Nanobody variants against a Lacticaseibacillus sharpeae acyltransferase

Target acyltransferase: MSLYSRLIRLVMAPASMCPVPVRIWLLNKCPDIAIDSSALIREKVIISVSGVTIKKNAFINRNCFLYSTSPLSSIVIMENAYIGPNSSLICQSHKIGGSNLRAGEDMFGDIVIGEGSWLGANVTVLPNVKIAKGCVVGAGAVVTKSTEPNGLYVGVPARRIKDLVTM

Starting nanobody: QVKLEESGGGLVQAGGSLRLSCAASGRTLSLSNMGWFRQTPGKERELVAAIKVLTGRTHYADSVKGRFTISRDNAKSTVYLQMNSLKPEDTAVYYCAANENIDKWEYWGPGTQVTVSS

Structure prediction before any mutation:
Amino acid sequence: MSLYSRLIRLVMAPASMCPVPVRIWLLNKCPDIAIDSSALIREKVIISVSGVTIKKNAFINRNCFLYSTSPLSSIVIMENAYIGPNSSLICQSHKIGGSNLRAGEDMFGDIVIGEGSWLGANVTVLPNVKIAKGCVVGAGAVVTKSTEPNGLYVGVPARRIKDLVTM
Amino acid sequence: QVKLEESGGGLVQAGGSLRLSCAASGRTLSLSNMGWFRQTPGKERELVAAIKVLTGRTHYADSVKGRFTISRDNAKSTVYLQMNSLKPEDTAVYYCAANENIDKWEYWGPGTQVTVSS
């Protein structure tokens, strides 16, 4: 992440009190951020990841956390995706190390939230997860692996429990 | 299965340019990233440049910033590395690589030699 991009994001912390159009305009000054003007990002959303793309009519509710320290990580939120409040999209983890330091080698990934998909409140999405088109993820779920289209996923770890209609 | 094949390597004078190509075939729609690595004898492979398939976002090693450009042709599943202002230190075997997840690079080409003479 460039020095310029870091400075813009620093200004954005106070801008959490700004109207949504102003916040989107400021974020789009960062070279690795591309947010469609029709997207809605509620207050106290923290964007601490190098690359973010948010497509048309996507909605991110309050207190969501988008995170990685790798300059290679990206989060893509596709058209009409809805992210419930207090949800976390985490592009960084560790491999399980030895008993003297369980948080071992850094692990990084991308996250994609597919078109039309709805994440409930307090959902955690782990690195390298692609939420497919048309999914619903129940509140409190932890998504550890990519989904197949048009499914209802719940629990820790999230499991597909129902097929959803495709129209 | 994804198959990668490089082309465009060769011998070039310092200060010159080369363009590497990498053609991908097979289940290429599942790819998230494509990129170029290089390796000199006795050293580990190093990432030179990478591009995200979905967004086109690029990343470069500090040693090549401003001299090398990665690009892709989505219609042909082909990635290019334009190498300008080549230095003898750029001499290496260049590998095309691709992955479905950024935590490991799963697919590798056989490599193409680039030699920069002083």

The site combined target strands, including S74, V76 and F108, with loops bearing D32, L72, D110, N128 and K130. The nanobody engaged it mainly through its CDR2 and CDR3 loops. All structures and binding effects were predicted from modelled interfaces, not measured.

Each variant was made from the incumbent, the best design so far, and compared with it. Residues belong to the binder unless marked as the target's, and numbering is sequential rather than by an antibody scheme.

1. N33A/N101S/I102V shortened three side chains. N33 had grazed target D110, N101 had rested on target N128, and I102 had lain against target L72, F108 and G109. In the prediction, the swaps made the binder less sticky toward the target. No reliable pose emerged, so lost packing was only a plausible cause.

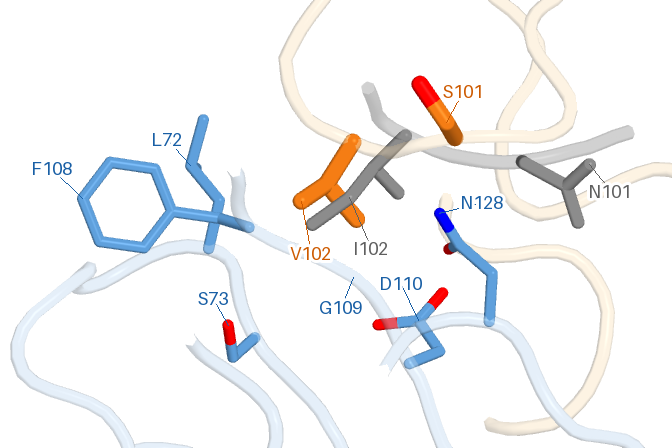
I102V and N101S near target L72, F108 and N128, with old side chains gray, new ones orange and target residues blue. Dashes in these pictures mark polar contacts in a single prediction; only those that persist from model to model count as bonds in the text.

2. K52G/E100I replaced a glutamate at the fringe of target K130 and a lysine that salt-bridged target D110, hydrogen-bonded to the target L72 backbone and leaned on target S74. The variant's predicted binding underperformed the incumbent's. Its placement was uncertain, but glycine could supply neither lysine's charge nor its reach.

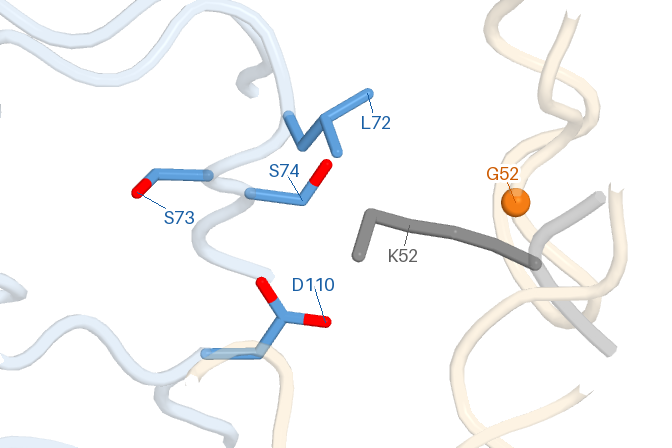
K52G near target L72, S74 and D110.

3. R57L/I102L/D103Y altered CDR2 and CDR3. R57 had salt-bridged target D32 amid a network of hydrogen bonds, I102 had covered target L72, F108 and G109, and D103 had hydrogen-bonded to target N128. The swaps appeared to leave predicted affinity higher, and this became the incumbent. L57 rested on target D32, while L102 extended its packing to target S73 and D110. Y103 met target M107, hydrogen-bonded to target K95 and paired backbones with target F108. A better CDR3 fit may have outweighed the lost arginine contacts.

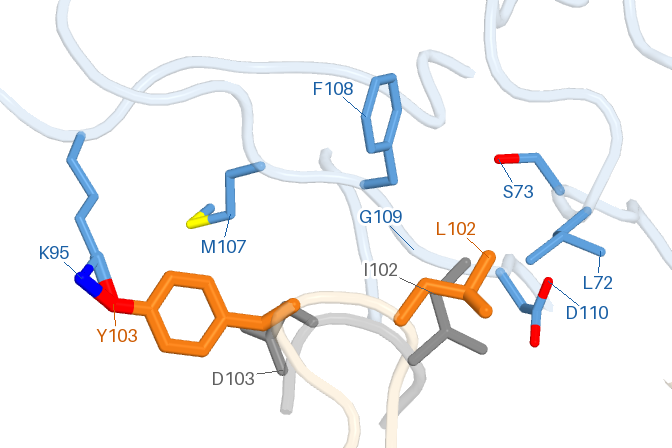
I102L and D103Y near target L72, K95, M107 and F108.

4. L29A/L54Y/L57R replaced three leucines: L29 had no stable partner, L54 lay on target V76, and L57 on target D32. Introduced together, the swaps were roughly neutral for predicted binding and were not kept. The binder shifted, with Y54 against target V112 and K130 and R57 salt-bridging target D32. New contacts from S30, S32 and L102 perhaps only offset those that L47 and H59 lost around target L72.

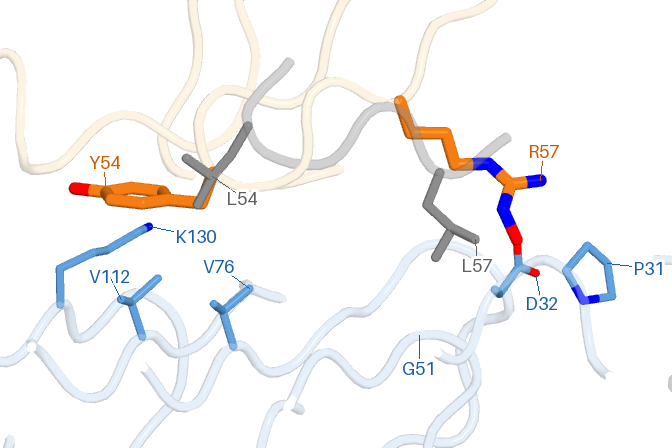
L57R and L54Y near target D32, V76, V112 and K130.

5. L29A/Y103D trimmed the unengaged leucine and replaced the tyrosine lying on target K95 and M107. With these swaps made, recognition was predicted to improve, and both were carried forward. A29 had no stable partner either, while D103 retained the packing on target M107 and the backbone bond to target F108. The ring thus seemed dispensable, although the contacts did not explain the gain.

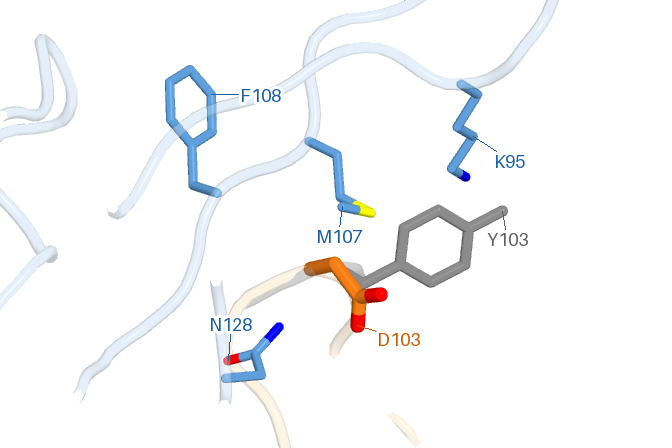
Y103D near target K95, M107 and F108.

6. S30G/K52Y/L57S changed a serine brushing target K130, the lysine paired with target D110, and the leucine on target D32. The swaps rendered the modelled binder far less sticky. It had no dependable pose, but as in variant 2, losing the positive charge beside target D110 was a likely contributor.

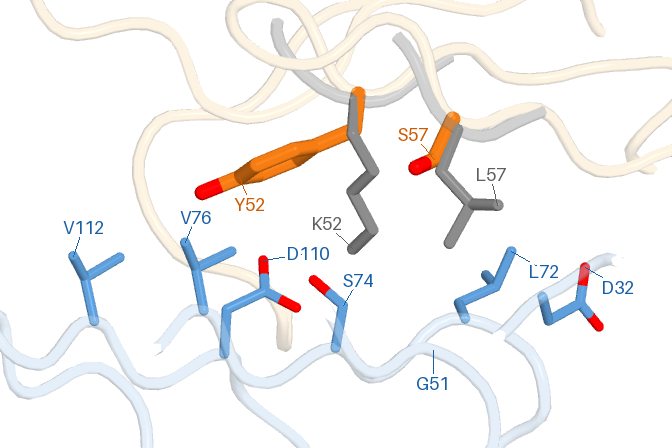
K52Y and L57S, laid onto the incumbent's pose, near target D32, L72 and D110.

7. N33A/K52Q/N101L replaced N33 and K52, which held target D110 by a hydrogen bond and a salt bridge respectively, and N101, which touched target N128. Computed binding fell far short of the incumbent's. The geometry was unresolved. Glutamine can donate hydrogen bonds but is uncharged, so together with alanine it probably left the target aspartate poorly partnered.

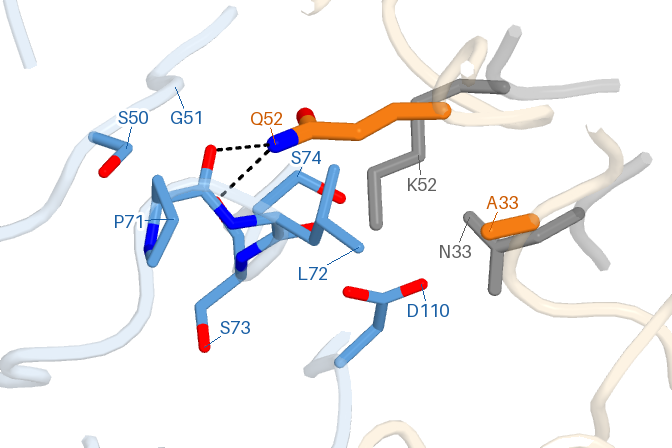
K52Q and N33A near target L72, S74 and D110.

8. S30F/T55Y/L102V put rings where S30 had skimmed target K130 and T55 had skimmed target T53 and V76. It also shortened L102, which lay between target L72 and the F108–D110 stretch. This appeared to leave predicted affinity much lower, with no trustworthy pose. Valine may have lacked reach, or the rings may have crowded the rim.

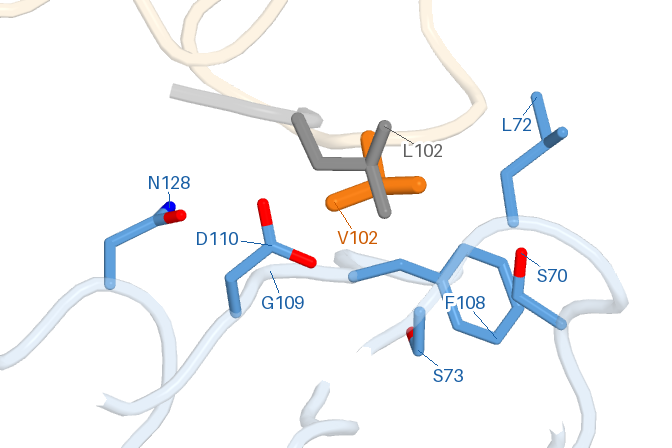
L102V near target L72, F108, G109 and D110.

9. S30I/L54Y/L57R changed the serine grazing target K130, the leucine on target V76 and V112, and the leucine on target D32. Introduced into this binder, the swaps were a large improvement for predicted binding and were kept. In a shifted pose, the I30 backbone hydrogen-bonded to target K130, Y54 covered both valines, and R57 salt-bridged target D32. R27 gained a salt bridge to target E148 and S32 a hydrogen bond to target D110, while L47 and H59 left target L72. Variant 4 differed from this design only in having S30 and Y103, suggesting that the gain depended on I30, D103 or both.

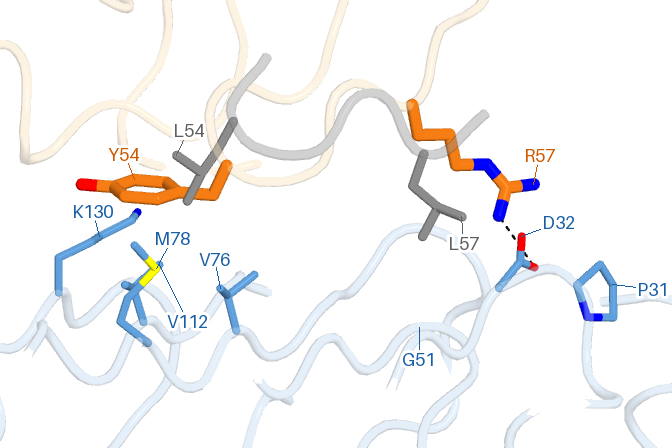
L54Y and L57R near target D32, V76 and V112.

10. R27Y/S32K/L102I touched all three CDRs. R27 had bound target E148 and the target T147 backbone, S32 had hydrogen-bonded to target D110 and K130, and L102 had lain along target F108–D110. With these swaps, recognition was expected to deteriorate sharply. No convincing pose was found. Possible causes included the lost salt bridge and a long, positive side chain forced next to target K130.

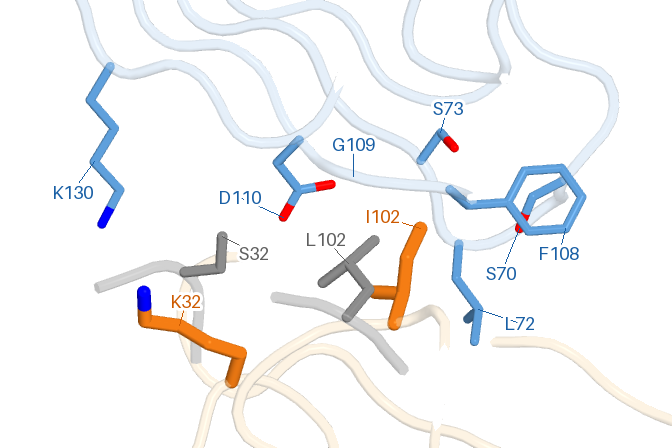
L102I and S32K near target F108, D110 and K130.

11. L31Y/L102T replaced one leucine just reaching target K130 and another seated on target F108–D110. The pair made the binder far less sticky in the model. Y31 remained marginal, while T102 exchanged leucine's packing for a hydrogen bond to the target F108 backbone, and S32 lost hold of target D110. The new polar bond was apparently a poor substitute for buried hydrophobic surface, though L102T was not tried alone.

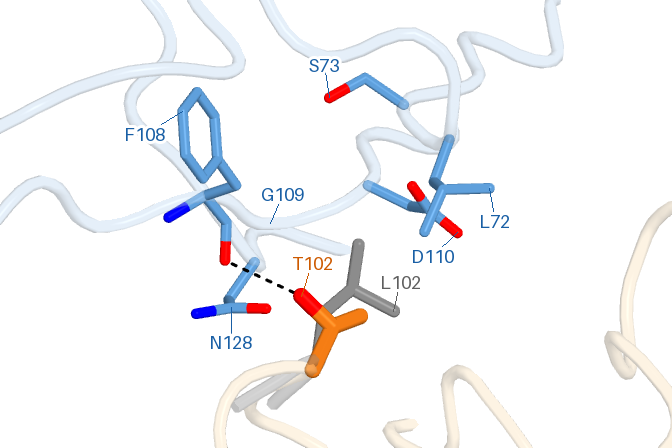
L102T near target F108, G109 and D110.

12. R27P/R57P removed the arginines paired with target E148 and D32. The variant's predicted binding greatly underperformed the incumbent's, and it could not be placed reliably. Proline lacks the charge for either salt bridge and restricts the backbone, so it may also have distorted the loops.

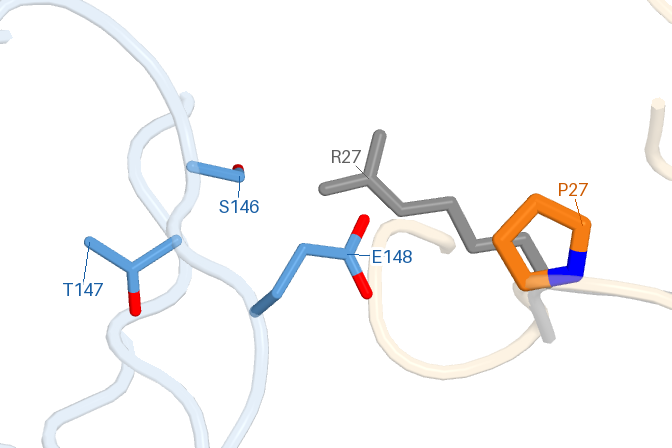
R27P near target S146, T147 and E148.

13. R27Q/Y54E/L102I changed the partner of target E148, the ring over target V76 and V112, and the leucine on target F108–D110. The swaps seemed to leave computed affinity much lower. With no settled pose the cause was uncertain, but a carboxylate is costly to bury against valines, and glutamine offers no countercharge to a glutamate.

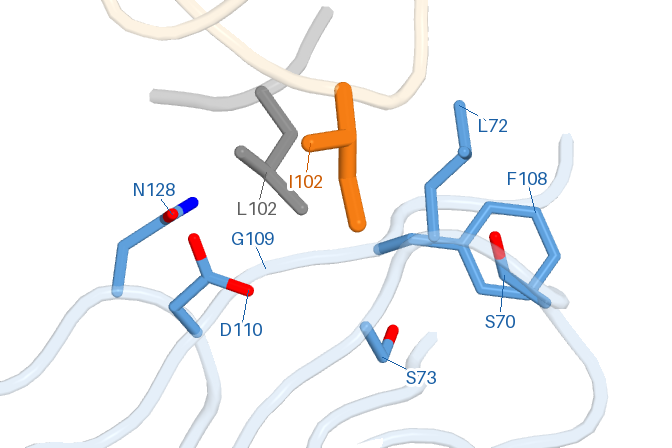
L102I near target L72, F108 and D110.

14. R27L/S32W put hydrophobic residues where R27 had bonded to target T147 and E148, and S32 to target D110 and K130. In this binder, the pair was a large setback for predicted binding. The model gave no clear arrangement. Tryptophan was probably too bulky for the serine's polar niche, and leucine could not keep the salt bridge.

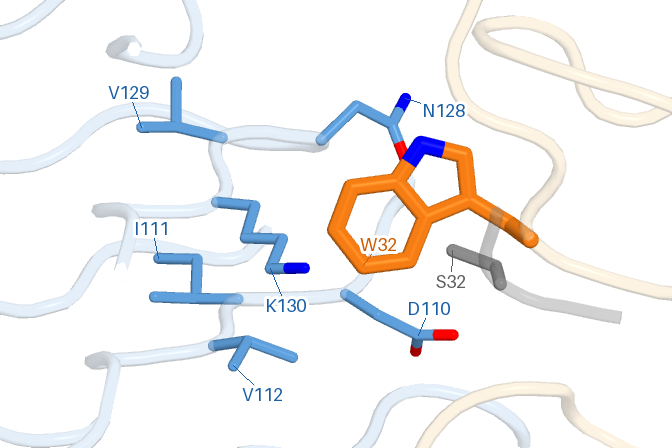
S32W near target D110, V112 and K130.

15. Y54L/E100N/L102S replaced the ring on target V76 and V112, a glutamate whose backbone bonded to target K130, and the leucine along target F108–D110. Once these were made, recognition was predicted to deteriorate greatly. No pose was secure enough to show why, but a small polar residue at 102 echoed variant 11.

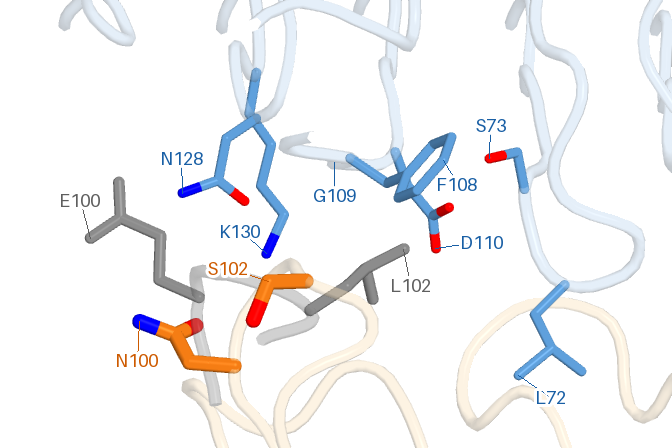
L102S and E100N near target F108, D110 and K130.

16. I30D/R57Y/N101L changed I30, whose backbone bonded to target K130, R57, paired with target D32, and N101, hydrogen-bonded to target N128. The swaps were predicted to render the binder much less sticky. Its position was left in doubt, though losing the polar pairings at 57 and 101 offered a reasonable explanation.

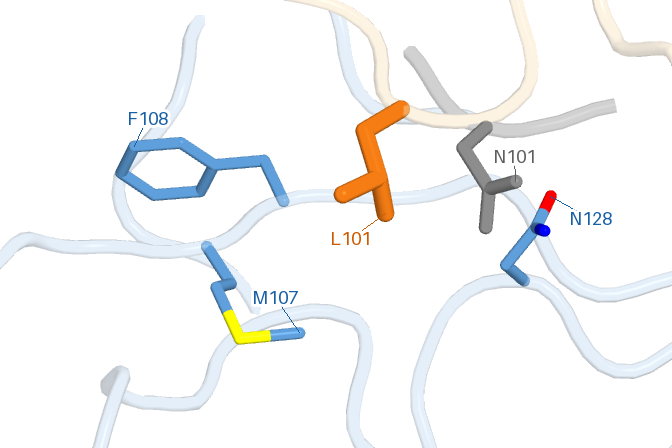
N101L near target M107, F108 and N128.

17. I30A/E100L changed two residues that hydrogen-bonded to target K130 through their backbones. Modelled binding trailed far behind the incumbent's, without a credible pose. Such bonds can survive a side-chain swap, so the contacts did not explain the loss. The old side chains may have helped shape their loops.

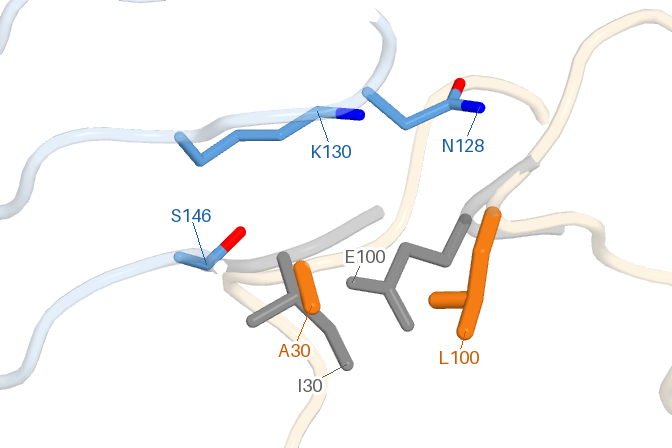
E100L and I30A near target N128, K130 and S146.

The best design was variant 9, predicted to bind far better than the start. Its net swaps were L29A/S30I/L54Y/I102L, since positions 57 and 103 had returned to their original residues.

Final nanobody: QVKLEESGGGLVQAGGSLRLSCAASGRTAILSNMGWFRQTPGKERELVAAIKVYTGRTHYADSVKGRFTISRDNAKSTVYLQMNSLKPEDTAVYYCAANENLDKWEYWGPGTQVTVSS

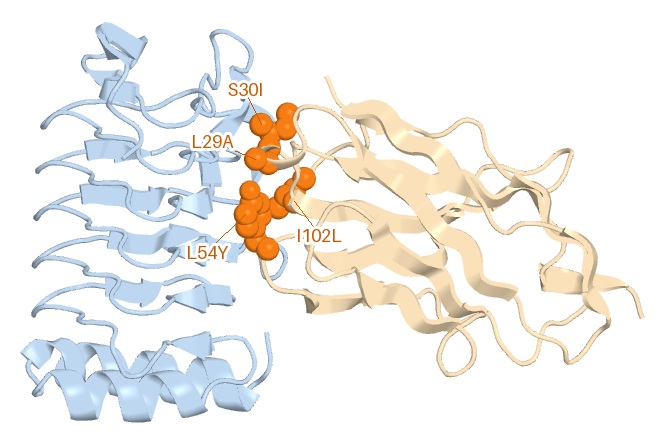
The whole final complex, with the target pale blue, the binder pale orange and side chains that differ from the start as orange spheres.

Against this target, the predictions favored hydrophobic packing surrounded by matched charges. Leucine at 102 lay along target F108–D110, and tyrosine at 54 covered target V76 and V112. Positive R27, K52 and R57 met target E148, D110 and D32 respectively, while negative D103 met target K95. Small, polar S32 linked target D110 and K130, and N101 bonded to target N128. I30 and E100 seemed worth keeping even though they bonded to target K130 through the backbone.

The predictions disfavored variants that removed the charge at 27 or 52, enlarged 32, replaced N101, or put a shorter, polar or beta-branched residue at 102. Position 57 was more tolerant, having carried leucine in improved designs. Because every variant combined swaps, these preferences remained inferences about the individual positions.